An arginine sits on a loop of a bacterial mRNA interferase, right beside an isoleucine, offering a binder a positive charge and a greasy surface side by side. That loop, with nearby strands and a helix, forms the site for the nanobody we follow here. Every structure and every verdict on binding comes from computation, and nothing has been measured.

The target sequence: MGVVAKRFDVFLVNLDPTIGSEIQKTRPCVIVSPDEMNRYISTVIIAPMTTRGRIYPTRVICQFQGKDGQIVIDQIRTVDKSRLVKKIGQISQEEQREVLDILAEMFAE

The starting nanobody: EVKLVESGGGLVQPGGSLRLSCAASGGTAKGYILGWYRQTPGKQRDLVADIDLLGIKKYGDSVKGRFTISRDNTKNTVYLQMNSLKPEDTAVYYCARIDLSLRRRRYLETYYWGQGTQVTVSS

A model of the two together, with the target as the first chain:
């Protein structure tokens, strides 16, 4: 494990090194898996960040590096840690609380 | 407390133009939409146009291509530019704020309304 990933870090994530001449895609993503998992398993759970698409109740409005956007909790996915290119920051304490609140609400009884 | 203050309604001839303004203030929800609805007597309020915090716009089918919604973030004001007005556009136009939330897997929309401004299109 070359990259240390902690919950609520923002990483550039290389989602698909594609076959042939296809362009590689990297996207800012928030680590949402707990550090107990992050330390011991080869994968992490991420939520992508975007400036596109309508706001939606499962998405957290955020500011990151001077840009308004949203954290797309409805599109969380598991990725291998080898896809984490570099840490580029961390979401704010308020945004962290909102991410946890939305995860809890999405999966509530 | 959410406050919505509308202006710009009036009487106009067919083919004319009007610009509605709505100054928005208050509210605590972080995810919200600002927009315009219209209502004729005996009918429900229909969406005319809305714009979210990220600038994504949505239009009712009958106004697409003729109306333009925009937002001035520095004044927290939303505008509706109405061009090529037709008699069927006659209605009371309401500014709206729609707060979006998720509560126990339920998507909730909370509507706040302005007082409305009359738009009348007639020769």
């Amino acid at each position: 494990m070359g990259v240390v990933a902690k919950r609520f870090d923002v990483f550039l994530v290389n989602l698909d090194p594609t076959i042939g001449s296809e362009i590689q895609k990297t996207r800012p993503c928030v680590i949402v898996s707990p550090d107990e998992m992050n330390r011991y398993i080869s994968t992490v759970i991420i939520a992508p960040m975007t400036t596109r698409g309508r706001i939606y109740p499962t998405r957290v409005i955020c500011q990151f590096q001077g840009k308004d956007g949203q954290i797309v909790i409805d599109q969380i996915r598991t990725v291998d840690k080898s896809r984490l290119v570099k840490k580029i920051g961390q979401i704010s304490q308020e945004e962290q609380r909102e991410v946890l609140d939305i995860l809890a609400e999405m999966f509530a009884e | 407390e959410v406050k919505l203050v509308e202006s710009g309604g009036g009487l106009v001839q067919p083919g004319g133009s009007l610009r509605l303004s709505c100054a928005a203030s208050g509210g605590t929800a972080k995810g919200y939409i600002l927009g315009w609805y219209r209502q004729t007597p005996g009918k429900q309020r229909d969406l005319v146009a809305d714009i979210d915090l990220l600038g994504i716009k949505k239009y009712g089918d009958s106004v697409k291509g003729r109306f333009t919604i925009s937002r001035d973030n520095t004044k927290n004001t939303v505008y509706l530019q109405m061009n090529s007005l037709k008699p069927e556009d006659t209605a009371v136009y309401y500014c709206a704020r729609i707060d979006l939330s998720l509560r126990r897997r339920r998507y909730l929309e909370t509507y706040y309304w302005g007082q409305g401004t009359q738009v009348t299109v007639s020769s």

Residues are numbered sequentially along each chain, without an antibody scheme. The nanobody's CDR2 loop surrounds target R54 and I55, CDR1 reaches target E94 and E98, and CDR3 stretches from target I55 and P57 to the target's tail. Each mutant is built on, and compared with, the current lead, which at first is this starting design.

## K58→Y and L102→R

Binder K58 grazes target R54, while binder L102 rests against target P57, E105 and M106. Is K58→Y with L102→R predicted to improve on the current lead?

No, it is a step backward, and the mutant has no reliable pose. A charge may sit badly against proline and methionine, though either mutation could be responsible.

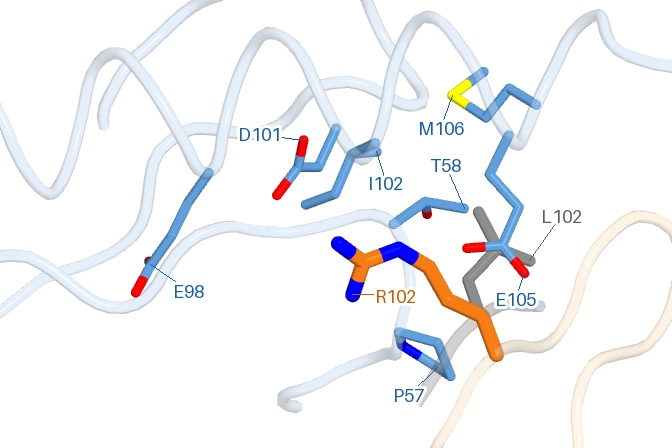
L102→R near target P57, E105 and M106, with the old side chain in gray, the new one in orange and target residues in blue. In every panel, a dashed line is a polar contact in that particular model; the text goes by what most predictions agree on, which may be fewer bonds.

## K30→S and K57→I

Binder K30 forms a salt bridge with target E94 and leans on E98, while binder K57 only brushes target R54. Do K30→S and K57→I leave predicted binding unchanged?

Yes, roughly. S30 hydrogen-bonds to target E98, perhaps offsetting the lost salt bridge, and I57 stays peripheral. Neither is kept.

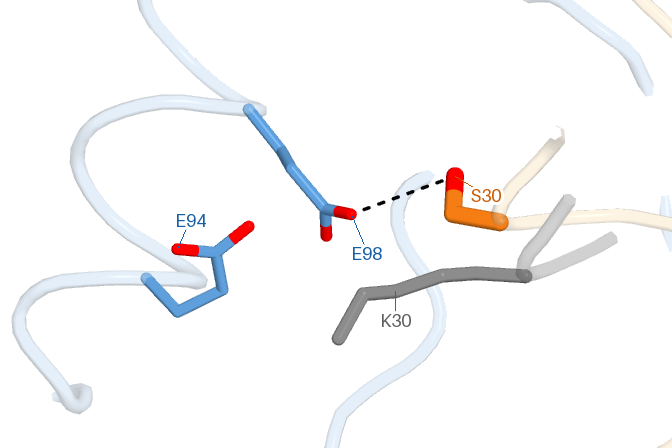
K30→S beside target E94 and E98.

## I33→L

In CDR1, I33 lies against target I55. Does I33→L reduce the modelled affinity?

No, it stays about level, and the current lead stands. L33 touches target R54 and I55, so one hydrophobic side chain seems able to replace the other.

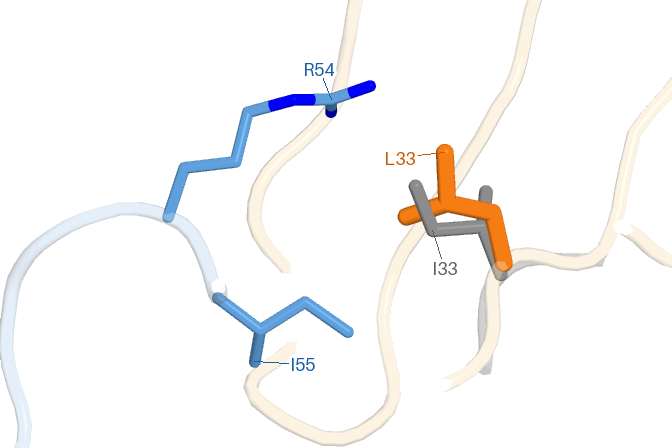
I33→L with target R54 and I55.

## Y32→F and L54→D

Binder Y32 hardly reaches target I55, whereas binder L54 nestles among target I55, D68, G69 and Q70. Should we expect Y32→F with L54→D to boost binding?

No, expect a steep decline, with no dependable pose. The mutations are not separated, but the likelier cause is D54, which would remove hydrophobic packing and bring a negative charge near target D68.

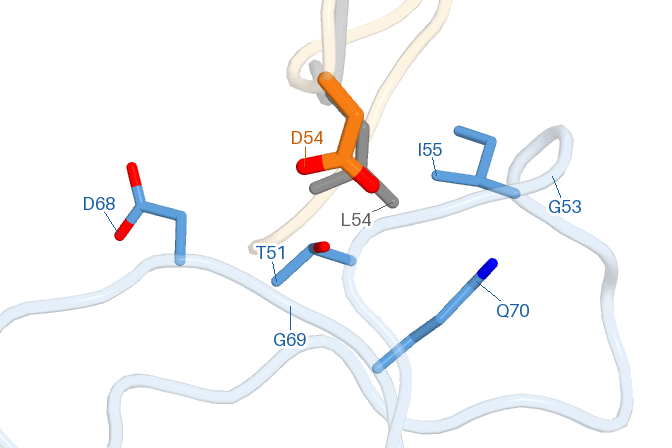
L54→D laid onto the earlier design's pose, among target I55, D68, G69 and Q70.

## D50→E

Binder D50 makes a salt bridge with target R54. Is D50→E a predicted improvement?

No, it ranks lower and cannot be placed on the target with confidence. The charge is the same, so the extra methylene probably upsets the geometry of the pair.

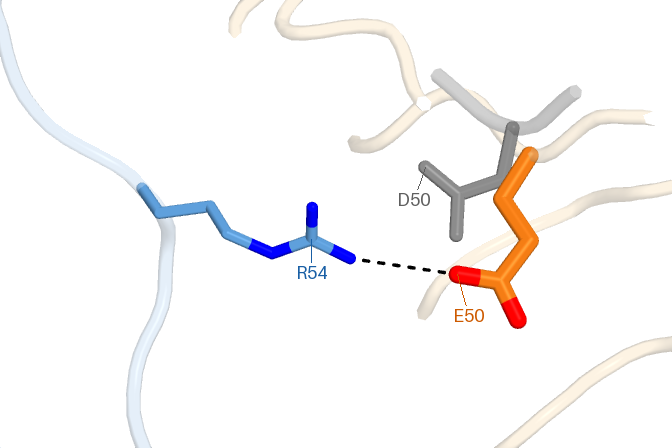
D50→E next to target R54.

## I56→S

Binder I56 presses against target R54 and also hydrogen-bonds to it through the backbone. Does I56→S leave computed binding unchanged?

No, it goes up, and this mutant becomes the current lead. S56 keeps both interactions, while binder L100 gains contact with target Y56 and P57. The smaller side chain may let the nanobody settle closer.

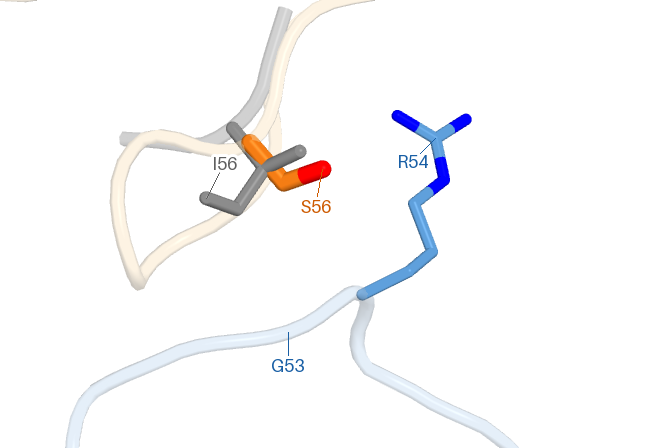
I56→S beside target G53 and R54.

## S56→R and K58→E

Binder S56 and K58 now both touch target R54, the lysine bringing a like charge close. Do S56→R and K58→E reduce predicted affinity?

Yes, sharply, and no trustworthy pose emerges. E58 looks complementary on paper, but an arginine at binder position 56 could crowd and repel target R54. The pair leaves the blame unresolved.

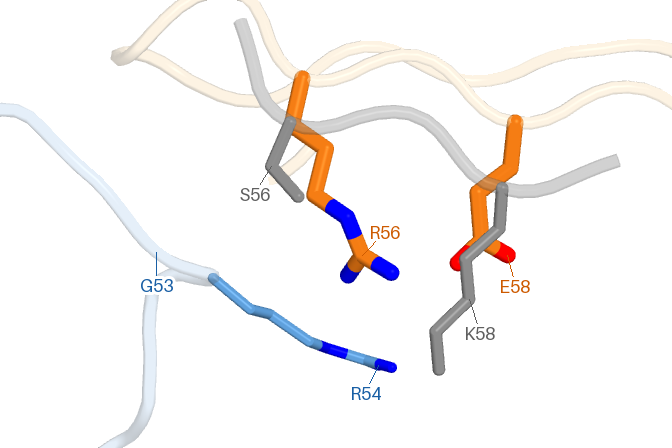
S56→R and K58→E around target G53 and R54.

## S101→V

In CDR3, S101 just skims target P57. Should we expect S101→V to strengthen binding?

No, expect a decline. V101 is no more engaged than the serine, and binder R104 loses its contact with target A108. A branched side chain may shift the loop, but the local contacts don't explain the drop.

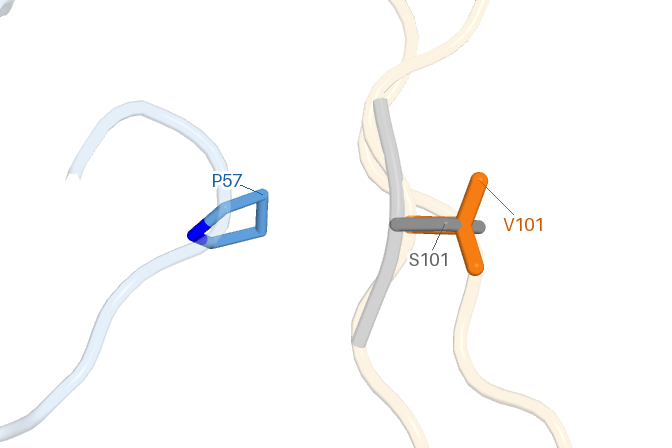
S101→V near target P57.

## D52→R

Binder D52 sits against target I55 and hydrogen-bonds to its backbone. Is D52→R predicted to beat the current lead?

No, it falls far behind, with its placement uncertain. Arginine's side chain cannot accept that hydrogen bond, and it is probably too long for the space.

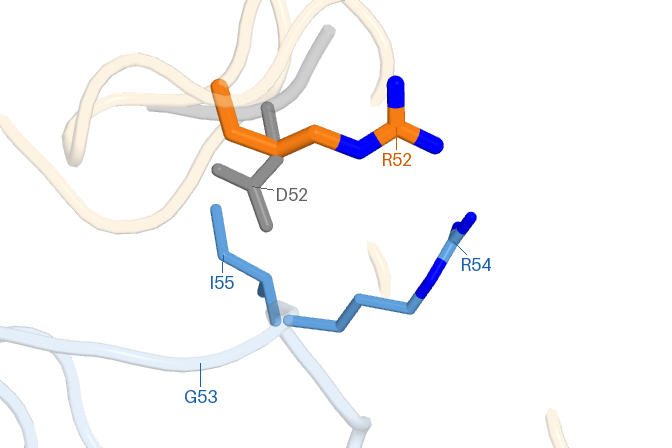
D52→R with target G53, R54 and I55.

## S56→Y and K58→Y

Binder S56 and K58 both lie against target R54. Do S56→Y and K58→Y leave modelled binding where it is?

No, it goes down. Y56 touches target G53 and R54 but lacks the backbone hydrogen bond, and Y58 finds no lasting contact. The rings may be too bulky for this corner.

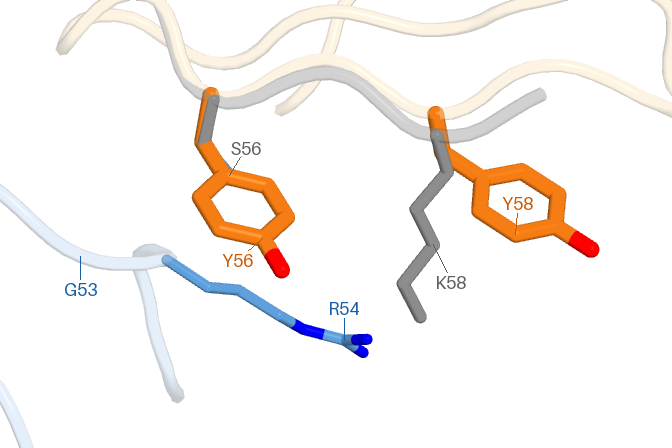
S56→Y and K58→Y beside target G53 and R54.

## Y107→F

Binder Y107 lies across target Y56, P57 and T58. Does Y107→F lower the computed affinity?

No, it stays much the same, so the current lead remains. F107 covers the same residues, suggesting that the ring matters more than the hydroxyl.

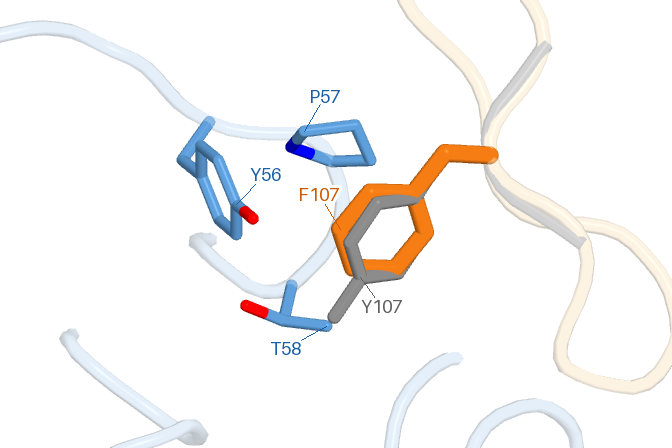
Y107→F against target Y56, P57 and T58.

## R105→S

Binder R105 shares a backbone-to-backbone hydrogen bond with target E105, bonds to the backbones of target A108 and E109, and rests on E109. Should we expect a boost from R105→S?

No, expect no real change, and the mutation is set aside. S105 keeps the bond to target E105 and reaches the backbones of target M106 and A108, while binder R104 picks up target E109. The long side chain appears dispensable.

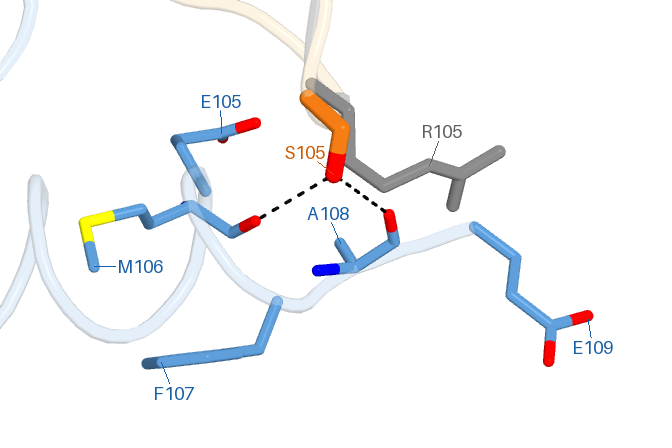
R105→S along target residues E105 to E109.

## D52→E and L100→I

Binder D52 holds the backbone of target I55, and binder L100 covers target I55, Y56 and P57. Is D52→E with L100→I a predicted step forward?

No, it is a long step back, with no credible pose. Both mutations preserve chemistry but alter shape, so at least one position seems to need a precise fit.

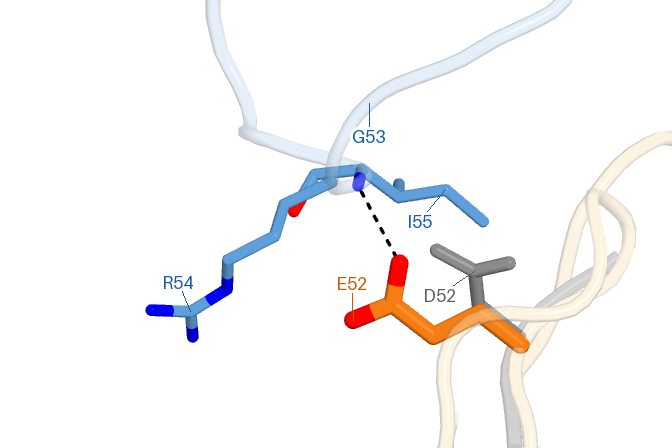
D52→E near target G53, R54 and I55.

## R105→G and Y107→F

Binder R105 bonds to target E105, A108 and E109, while binder Y107 spans target Y56 to T58. Do R105→G and Y107→F leave predicted binding unchanged?

No, it rises, and both join the current lead. G105 retains the backbone bond to target E105, F107 rests on target P57 and T58, and binder R104 now touches target E109 and bonds to its backbone.

Since Y107→F alone is neutral, the glycine probably makes the difference, alone or with F107. Its flexibility may help the loop fit.

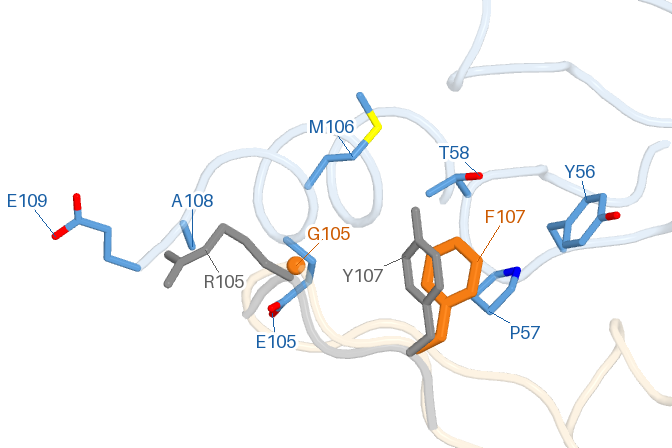
R105→G and Y107→F with target P57, T58, E105 and E109.

## S56→D and L102→E

Binder S56 contacts target R54, and binder L102 is tucked among target P57, T58, I102, E105 and M106. Do S56→D and L102→E reduce modelled affinity?

Yes, greatly. That is despite a salt bridge from D56 to target R54, a hydrogen bond from E102 to the backbone of target M106, and a backbone pairing between binder R104 and target E105. Burying an acid in a largely hydrophobic patch beside target E105 plausibly costs more than these gain, although neither mutation is tested alone.

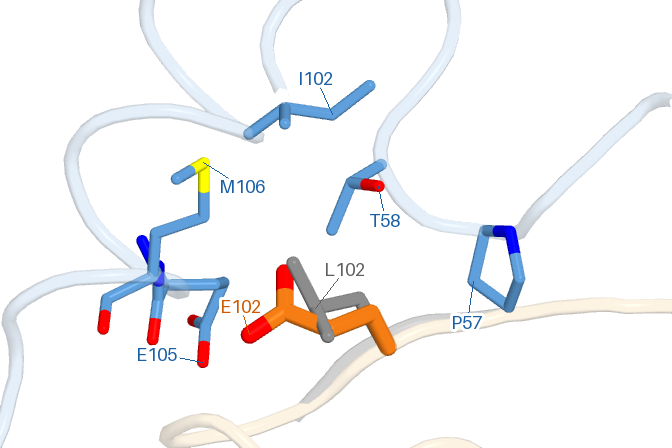
L102→E among target P57, T58, I102, E105 and M106.

## G31→K and L53→Q

Binder G31 makes only glancing contact with target I55 and I61, and binder L53 leans on I61. Should we expect G31→K with L53→Q to boost binding?

Yes, a boost is likely, and both carry into the current lead. K31 runs along target Y56, P57, R59 and I61, bonds to the R59 backbone and forms a salt bridge with target E98. Q53 stays on target I61.

In exchange, binder I33 loses target I55, binder L100 loses target Y56, and binder R104 gives up its bond to target E109. The lysine's contacts suggest that it drives the gain, but Q53 may contribute.

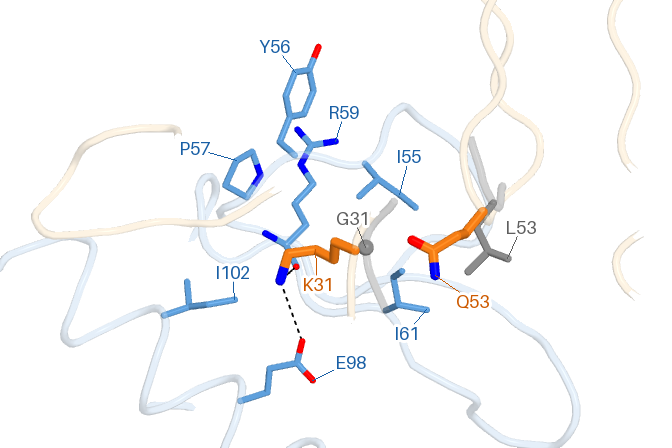
G31→K and L53→Q near target Y56, P57, R59, I61 and E98.

## I33→F and R103→H

Binder I33 now only grazes target R54, and binder R103 scarcely meets target E105. Are I33→F and R103→H predicted to improve on the current lead?

No, the two designs are roughly equal, and neither mutation is kept. F33 settles against target R54 without evident benefit, while H103 remains at the margin.

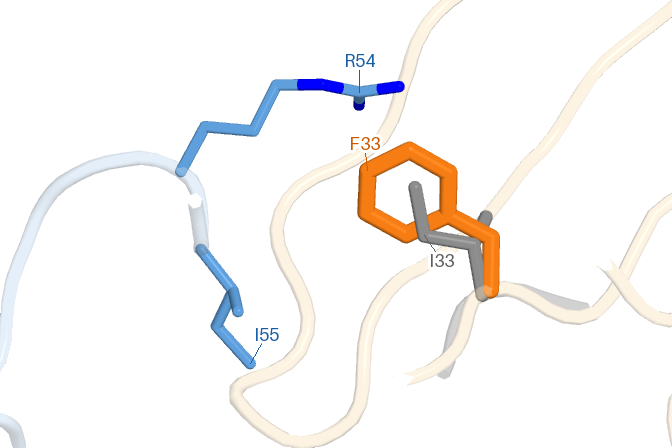
I33→F beside target R54 and I55.

## What this target wants

The best design overall carries G31→K, L53→Q, I56→S, R105→G and Y107→F. It is predicted to bind far better than the start, and its interface is modelled with confidence.

Its sequence: EVKLVESGGGLVQPGGSLRLSCAASGGTAKKYILGWYRQTPGKQRDLVADIDQLGSKKYGDSVKGRFTISRDNTKNTVYLQMNSLKPEDTAVYYCARIDLSLRRGRFLETYYWGQGTQVTVSS

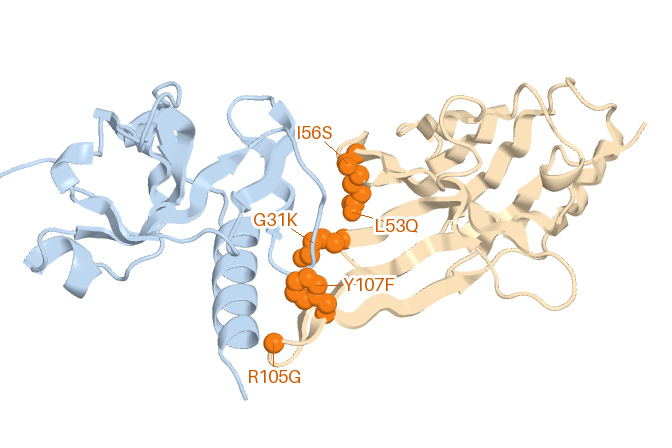
The whole final complex, with the target in pale blue, the binder in pale orange and the side chains that differ from the start as orange spheres.

Around target R54 and I55, the predictions favor short acids at binder positions 50 and 52, one for the arginine's charge and one for the loop's backbone, with a small serine at 56. They favor leucines at binder positions 54, 100 and 102 and an aromatic ring at 107, which together cover target I55, P57 and M106.

In CDR1, the best design pairs K30 and K31 with the acidic helix face at target E94 and E98, though K30 appears replaceable. At the target's tail, backbone bonding seems to count for more than the side chain of binder residue 105, where glycine does well alongside F107. Binder position 33 tolerates different hydrophobic residues.

The predictions argue against lengthening binder D50 or D52 and against valine at 101. On the less certain evidence of paired mutations, they also discourage bulky residues at binder positions 56 and 58, and charges in place of L54 or L102, even where a new hydrogen bond is on offer.